# A nanobody against a Rhodocytophaga TolC family protein

The target is a TolC family protein from Rhodocytophaga, possibly a single domain of it.

Target sequence: MPPSLKSFINSCLFLCLFIVQACTSDVEETQVLEAAQAYARQNSDIAVNIQAESILEDYARVKVTPKNPGEADEALMYLKKVKGRWEGISLGTGFSPEDYEKLGIPEKIR

Starting nanobody, numbered sequentially: QVQLQESGGGLVQAGGSLRLSCAASGSISSNNSMGWYRQAPGKQREFVAISLKVGILYAGSVKGRFTISRDNAKNTVYLQMNSLEPEDTAVYYCNVYIQGERYWGQGTQVTVSA

The two are predicted to dock like this:
């Protein structure tokens, strides 16, 4: 009996799992960016570009840049996943240690 | 409906300080962003500072000189303006964002003499 068929099937399963994980990551980032845009619009009328920087478990950090240079400083936004939905929880040019602790933001993405 | 009342404007010499206040009344909570815009003669209204539920943003031109703070119990936002320059001369408007709409105060004049 040729052992090559069993090895080939295992390789295909591994590749499919890798592809699924990559697609899941793209979906998560898209959801973070959509929530970030919504949060920015809820809090100002400044047009912004948003770039994902980190997604760690139920927390995300994004960089927020005004589309019109000089209108405002670049800022950071943190988001939290709550009941399966991403929500903005902070937006500013800097945060106090107390802010980080109150929001439960992991040290790795501060 | 929300109403905003600014106070604290005036005339000050360059290098001086002023503190503006804006009291909000009506349907507002600590979750609503409050902030400041300004409009100098012949210029468009421009962003100055905003206090969110968590976080603060400043325009680049005022960072390090102006400080926004908020008293949620009084629904009042403050703007401490230090090291004032003649270019800071403007009408300063309080703003609040509620359910995607902006609400404005009447404005308070700040004049910085050389």
């Amino acid at each position: 009996m040729p052992p090559s068929l069993k090895s080939f099937i295992n390789s295909c399963l591994f590749l499919c799992l890798f592809i699924v994980q990559a697609c899941t990551s793209d979906v998560e980032e898209t959801q973070v960016l959509e929530a970030a845009q919504a949060y920015a619009r809820q809090n100002s009328d400044i047009a912004v570009n948003i770039q994902a920087e980190s997604i760690l478990e139920d927390y995300a950090r994004v960089k927020v840049t005004p589309k019109n240079p000089g209108e405002a400083d670049e800022a950071l936004m943190y988001l939290k996943k709550v009941k399966g939905r991403w929500e903005g929880i902070s937006l500013g040019t800097g945060f106090s240690p107390e802010d980080y602790e109150k929001l439960g933001i992991p040290e790795k993405i501060r | 409906q929300v109403q905003l009342q600014e106070s604290g404007g005036g005339l000050v010499q360059a290098g001086g300080s002023l503190r503006l206040s804006c009291a909000a009344s009506g349907s507002i909570s600590s979750n609503n962003s409050m902030g400041w815009y300004r409009q100098a003669p012949g210029k468009q209204r421009e962003f100055v500072a905003i206090s969110l539920k968590v976080g603060i943003l400043y325009a680049g031109s005022v960072k390090g000189r102006f400080t926004i703070s908020r008293d949620n119990a009084k629904n009042t936002v403050y703007l401490q303006m230090n090291s004032l320059e003649p270019e800071d001369t403007a009408v300063y408007y309080c703003n609040v964002y509620i359910q995607g709409e902006r609400y404005w105060g009447q404005g308070t004049q700040v004049t910085v003499s050389a």

All structures and binding effects here are computed, so however plausible they look, none has been measured.

## CDR2 and the target's strand

What happens when the binder takes arginine in place of Leu52, serine in place of Val54, threonine in place of Ile56 and asparagine in place of Tyr97? Leu52 packs against the target's Asn43 and Leu91, and Val54 against Ser90, Asp99 and Leu103. The backbones of Val54 and Ile56 bond to target Leu91 and Thr93, while Tyr97 lies on Gln42 to Ser44. The step is predicted to be very harmful, leaving no reliable pose. Losing so much nonpolar surface may be why.

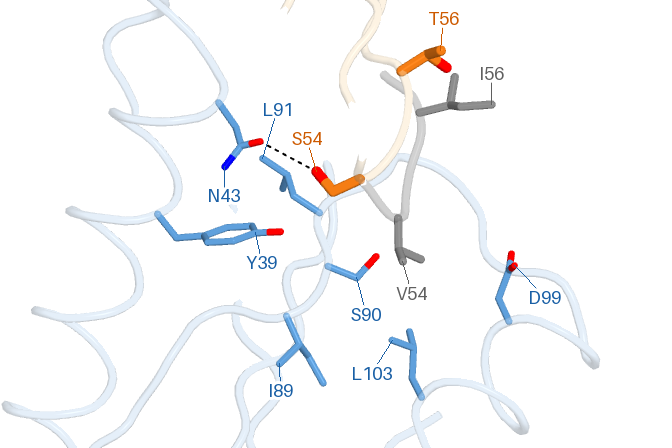
Changes to Ser54 and Thr56 near target Ser90, Leu91 and Leu103, with old side chains gray, new ones orange and the target blue. These views use one predicted model apiece and draw its polar contacts as dashes; the text counts only contacts that most of the models share.

How about isoleucine in place of Leu52, methionine in place of both Ile56 and Tyr97, and glutamate in place of Leu57? Binder Leu57 rests on the target's Leu91 and Gly92. This set is also predicted to be very harmful, and its pose is uncertain. A charge beside Leu91 is one suspect among four.

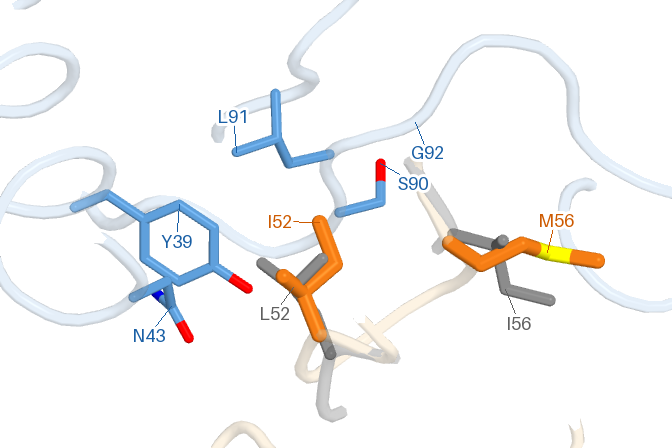
Changes to Met56 and Ile52, overlaid on the parent pose near target Asn43 and Leu91.

What does tyrosine in place of Lys53 do, given that this binder lysine has no stable contact? It is predicted to be plainly harmful. The complex cannot be placed with confidence, and the contacts offer no explanation.

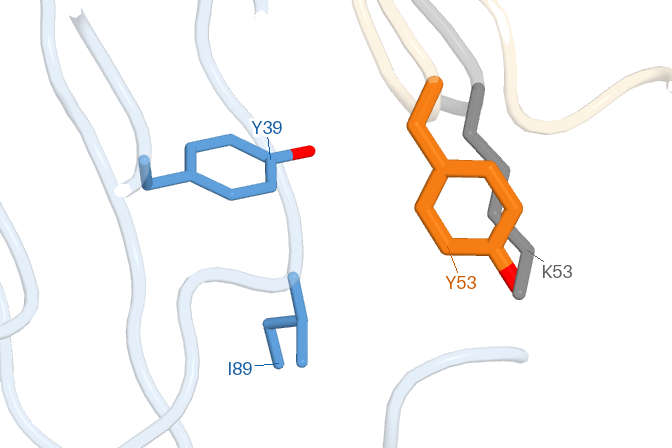
The change to Tyr53, overlaid on the parent pose near target Tyr39 and Ile89.

Can the binder take asparagine in place of Val54, aspartate in place of Gly55, threonine in place of Leu57 and leucine in place of Tyr97? Gly55 only grazes the target's Leu91, Gly92 and Phe95; the others make the contacts already described. The combination is predicted to be severely harmful, with no dependable pose. Perhaps the loop needs its nonpolar valine or its flexible glycine.

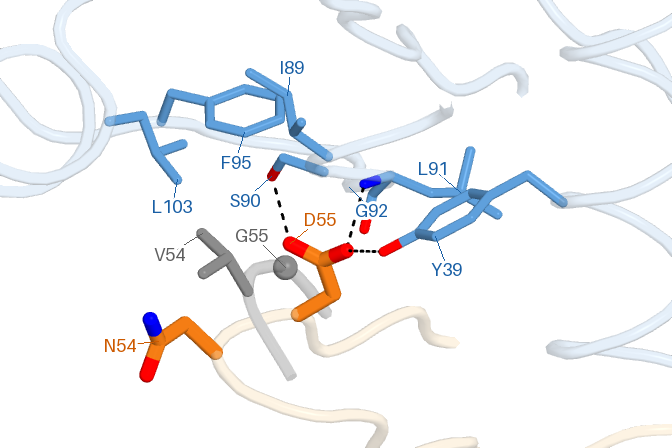
Changes to Asn54 and Asp55 near target Ser90, Leu91 and Phe95.

## CDR1 and the flanks of CDR2

What about threonine in place of Ser33, alanine in place of Leu57, glycine in place of Tyr58 and asparagine in place of Tyr97? Binder Ser33 hydrogen-bonds to target Asn43, and Tyr58 pairs backbones with target Asp73. The changes are predicted to be very harmful, and no trustworthy pose emerges. Shrinking three large side chains may remove too much packing.

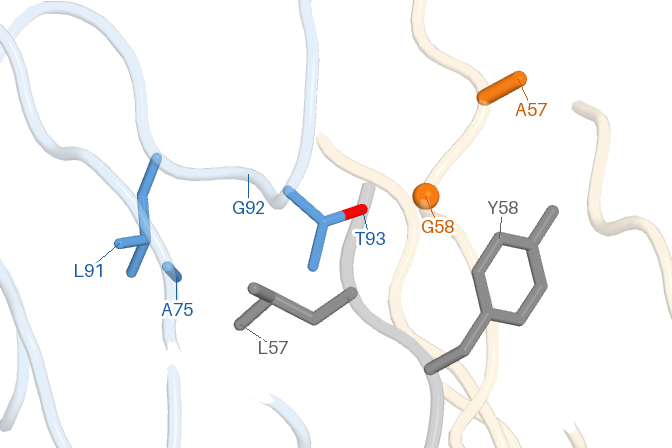
Changes to Ala57 and Gly58, overlaid on the parent pose near target Ala75 and Leu91.

Is there room for phenylalanine in place of Ile50, with threonine in place of Leu52? Both binder residues face target Asn43, Ile50 only lightly. The pair is predicted to be very harmful, with the pose in doubt. The ring may crowd Asn43, though the threonine could equally be responsible.

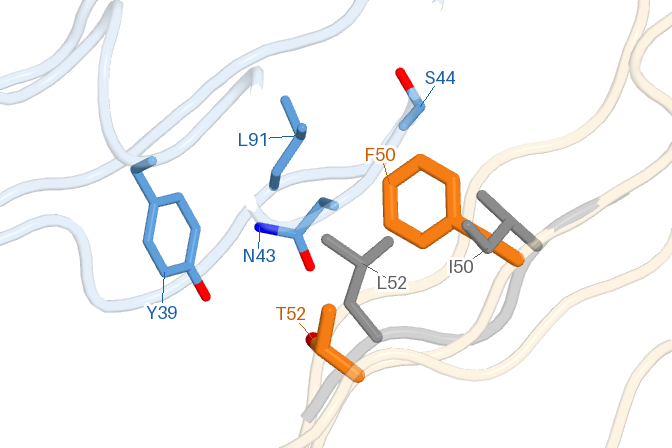
Changes to Thr52 and Phe50 near target Tyr39, Asn43 and Leu91.

How does the binder fare with lysine in place of both Ser33 and Ala59, leucine in place of Gly55 and phenylalanine in place of Tyr97? Ala59, changed for the first time, brushes the target's Glu71 and Ala72. This step is predicted to be strongly harmful and yields no convincing pose. Three small residues grow at once, so crowding is plausible.

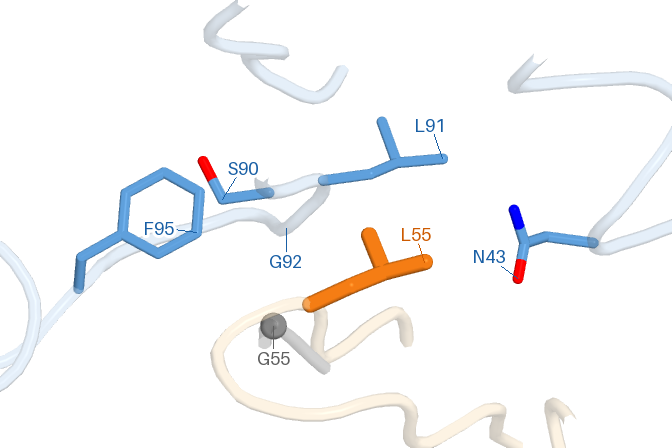
The change to Leu55, overlaid on the parent pose near target Gly92 and Phe95.

And asparagine in place of Ile50, valine in place of Leu52, threonine in place of Val54 and arginine in place of Tyr58? The old residues span the target's Asn43, Leu91 and Asp73. Together the changes are predicted to be clearly harmful. With no reliable pose, the cause stays unresolved.

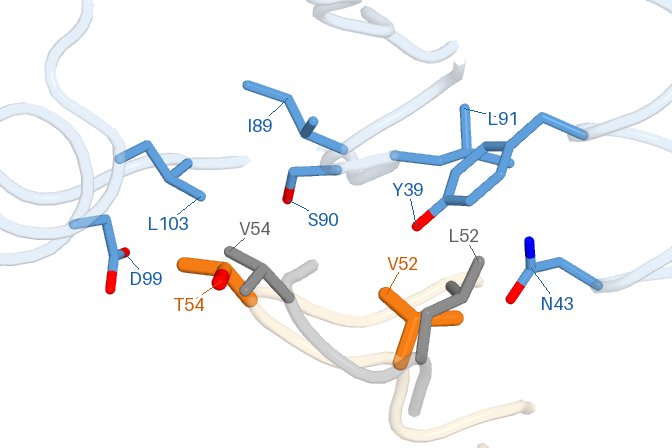
Changes to Thr54 and Val52 near target Asn43, Leu91 and Leu103.

## Around the target's Asn43 and Leu91

What does aspartate in place of Leu52 do alone, where the leucine packs on target Asn43 and Leu91? It is predicted to be very helpful, and the variant becomes the parent sequence. Asp52 hydrogen-bonds to the target's Tyr39, Ser90 and Leu91 backbone. The loop resettles: binder Val54 loses its backbone bond to Leu91 but reaches Lys102, and Gly55 bonds to Ser90. A short carboxylate probably satisfies polar groups that leucine could not.

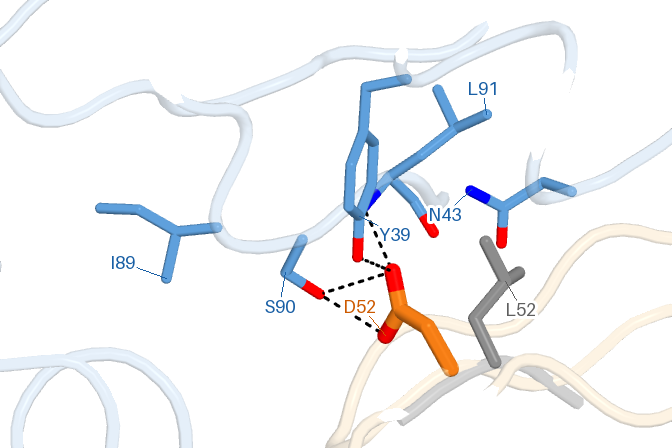
The change to Asp52 near target Tyr39, Ser90 and Leu91.

What follows from proline in place of Ser33, together with tyrosine in place of Lys53? Binder Ser33 bonds to and packs on target Asn43, while Lys53 still lacks a steady partner. The pair is predicted to be plainly helpful and joins the parent sequence. Pro33 keeps the packing without the hydrogen bond, and Tyr53 skims the target's Lys102 and Leu103. Proline may stiffen CDR1, but tyrosine was unfavorable alone earlier, so context seems to matter and neither change can claim the credit.

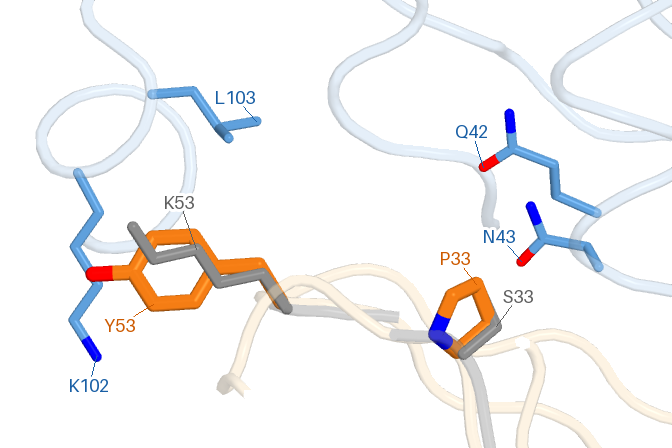
Changes to Pro33 and Tyr53 near target Asn43, Lys102 and Leu103.

Does isoleucine in place of Leu57 matter, now that this binder leucine rests on target Ala72 and Asp73? The swap is predicted to be harmless, with no gain, and is not kept. Ile57 packs on the target's Ala75, Leu91 and Gly92, apparently an even trade.

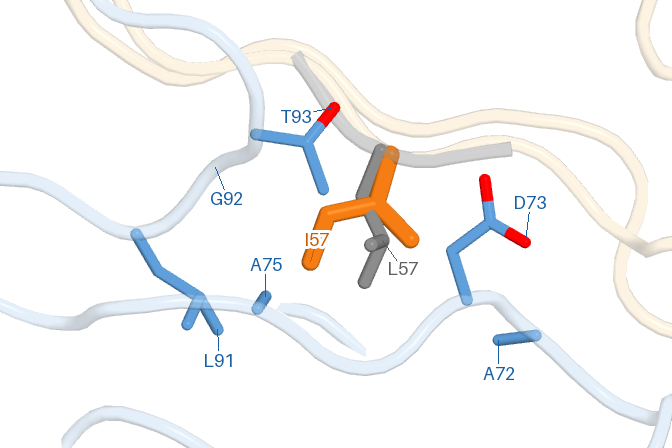
The change to Ile57 near target Ala75, Leu91 and Gly92.

What about arginine in place of both Tyr53 and Leu57, phenylalanine in place of Tyr97 and tyrosine in place of Arg102? In the binder's CDR3, Tyr97 now packs on target Gln42, and Arg102 bonds to the backbone of Arg41 and Gln42. The step is predicted to be very harmful, with no credible pose. Losing those bonds could contribute, as could putting Arg53 near the target's positive Lys102.

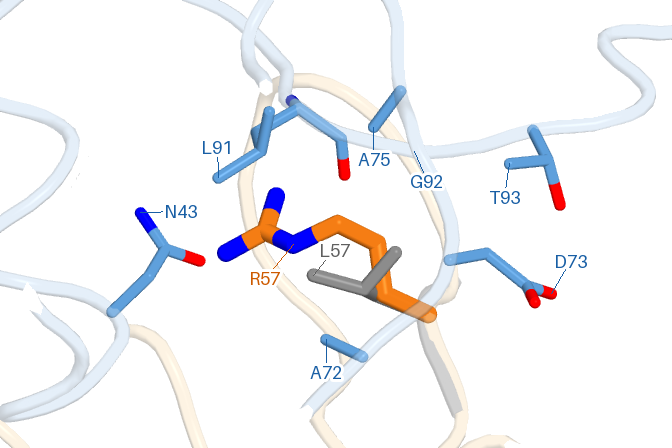
The change to Arg57, overlaid on the parent pose near target Asp73 and Leu91.

Would leucine in place of Ile50, which packs on target Asn43, make a difference? It is predicted to be harmless, and the parent sequence stands. Leu50 also reaches target Leu91, while binder Tyr37 exchanges its bonds to Asp45 for one to the Ser44 backbone. Gains and losses seem to cancel.

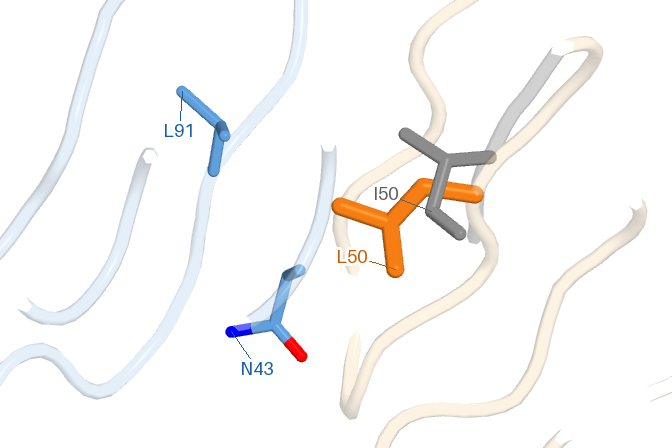
The change to Leu50 near target Asn43 and Leu91.

How do valine in place of Ile50, tryptophan in place of Tyr53, isoleucine in place of Ala59 and aspartate in place of Tyr97 fare? Binder Ile50 and Tyr97 pack on target Asn43 and Gln42, while Tyr53 and Ala59 touch only lightly. The set is predicted to be very harmful and leaves the pose unsettled. Added bulk or the lost ring at 97 may be to blame.

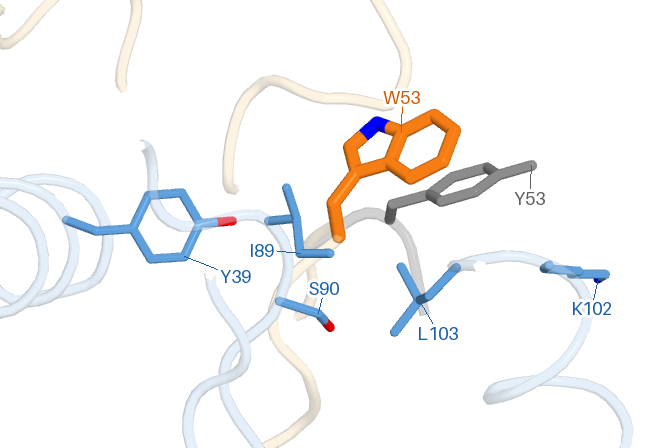
The change to Trp53, overlaid on the parent pose near target Lys102 and Leu103.

## CDR2 along the target's Ser90 to Thr93

Can the binder use glutamate in place of Asp52, which bonds to target Tyr39, Ser90 and Leu91? Despite the identical charge, this is predicted to be very harmful. Glu52 keeps the Tyr39 and Ser90 bonds but misses the Leu91 backbone, and binder Val54 slips off Lys102. The extra carbon probably pushes the loop out of position.

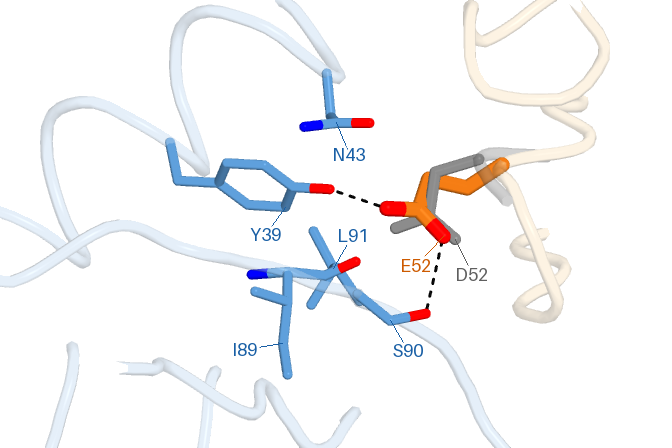
The change to Glu52 near target Tyr39, Ser90 and Leu91.

What of asparagine in place of Gly55, whose backbone bonds to target Ser90? This single change is predicted to be severely harmful, with no reliable pose. Aspartate and leucine here also appeared in unfavorable variants, suggesting little room for a side chain.

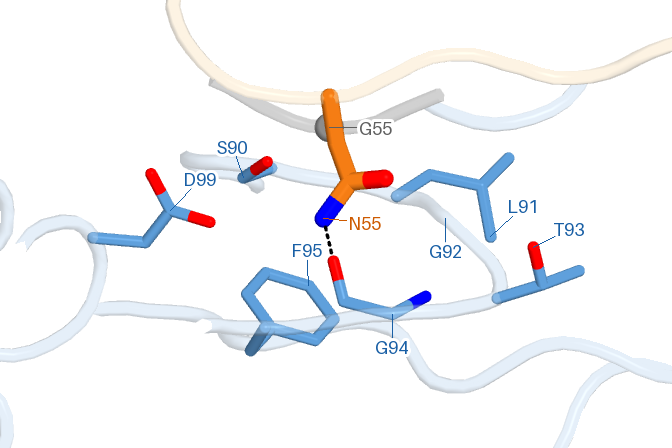
The change to Asn55 near target Ser90, Gly92 and Phe95.

What happens with isoleucine in place of Leu57 plus asparagine in place of Tyr58? Binder Leu57 packs on target Ala72 and Asp73, and Tyr58 pairs backbones with Asp73. The pair is predicted to be harmless but no improvement, so it is dropped. Ile57 shifts as before, and Asn58 keeps the backbone bond, which evidently needs no ring.

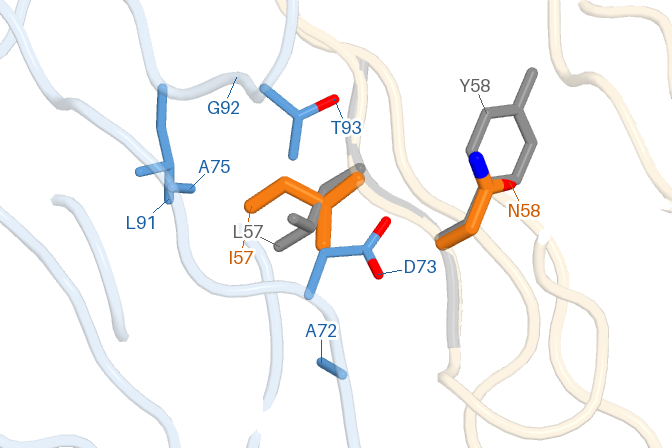
Changes to Ile57 and Asn58 near target Asp73, Ala75 and Leu91.

How about threonine in place of both Ile50 and Leu57, lysine in place of Ile56 and phenylalanine in place of Tyr97? The old residues contact the target's Asn43, Ala72 and Asp73, Thr93, and Gln42, respectively. The step is predicted to be plainly helpful, and all four changes are kept. Thr50 bonds to the backbone of target Asn43, Lys56 pairs backbones with both Leu91 and Thr93, Thr57 packs on Leu91 and Gly92, and Phe97 stays on Gln42. The added hydrogen bonds may explain the gain, though no change is isolated.

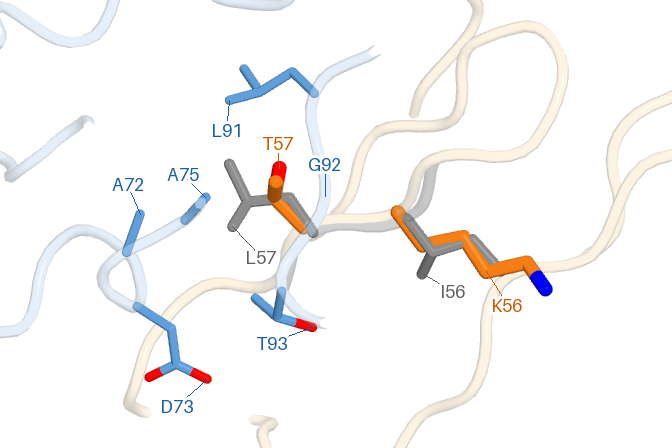
Changes to Thr57 and Lys56 near target Leu91, Gly92 and Thr93.

## What this target wants

That variant is the best overall, with a confidently modelled interface and far better predicted binding than the start.

Final sequence: QVQLQESGGGLVQAGGSLRLSCAASGSISSNNPMGWYRQAPGKQREFVATSDYVGKTYAGSVKGRFTISRDNAKNTVYLQMNSLEPEDTAVYYCNVFIQGERYWGQGTQVTVSA

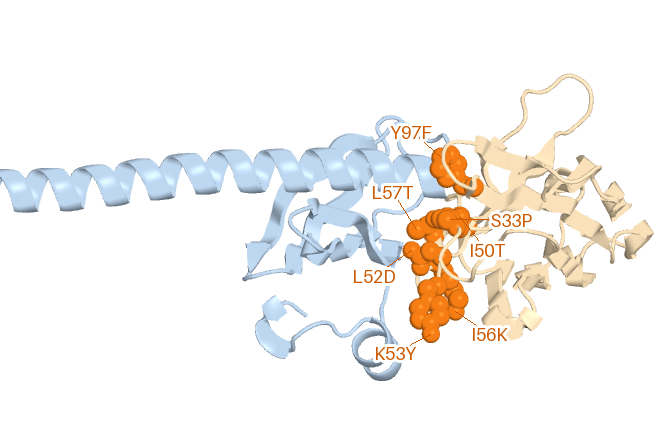
The final complex, with the target pale blue, the binder pale orange and the changed side chains as orange spheres.

The predictions favor a CDR2 anchored by aspartate at 52, which reaches the target's Tyr39, Ser90 and Leu91 backbone. They favor keeping Gly55, and the best design retains nonpolar Val54 against target Phe95, Asp99, Lys102 and Leu103. Binder positions 56 and 58 work through backbone bonds and allow some variety, while 57 accepts leucine, isoleucine or, in combination, threonine.

Around the target's Gln42 and Asn43, the favored arrangement is Pro33, a small polar Thr50, an aromatic ring at 97 and Arg102, although none was tested alone. Framework Tyr37, Phe47 and Lys63, never varied, contact target Asp45, Ile46 and Asp73, respectively.

The predictions argue most directly against lengthening Asp52 or adding a side chain at 55. Most steps that rewrite several contacts at once also fare poorly, including every one that removes the ring at 97.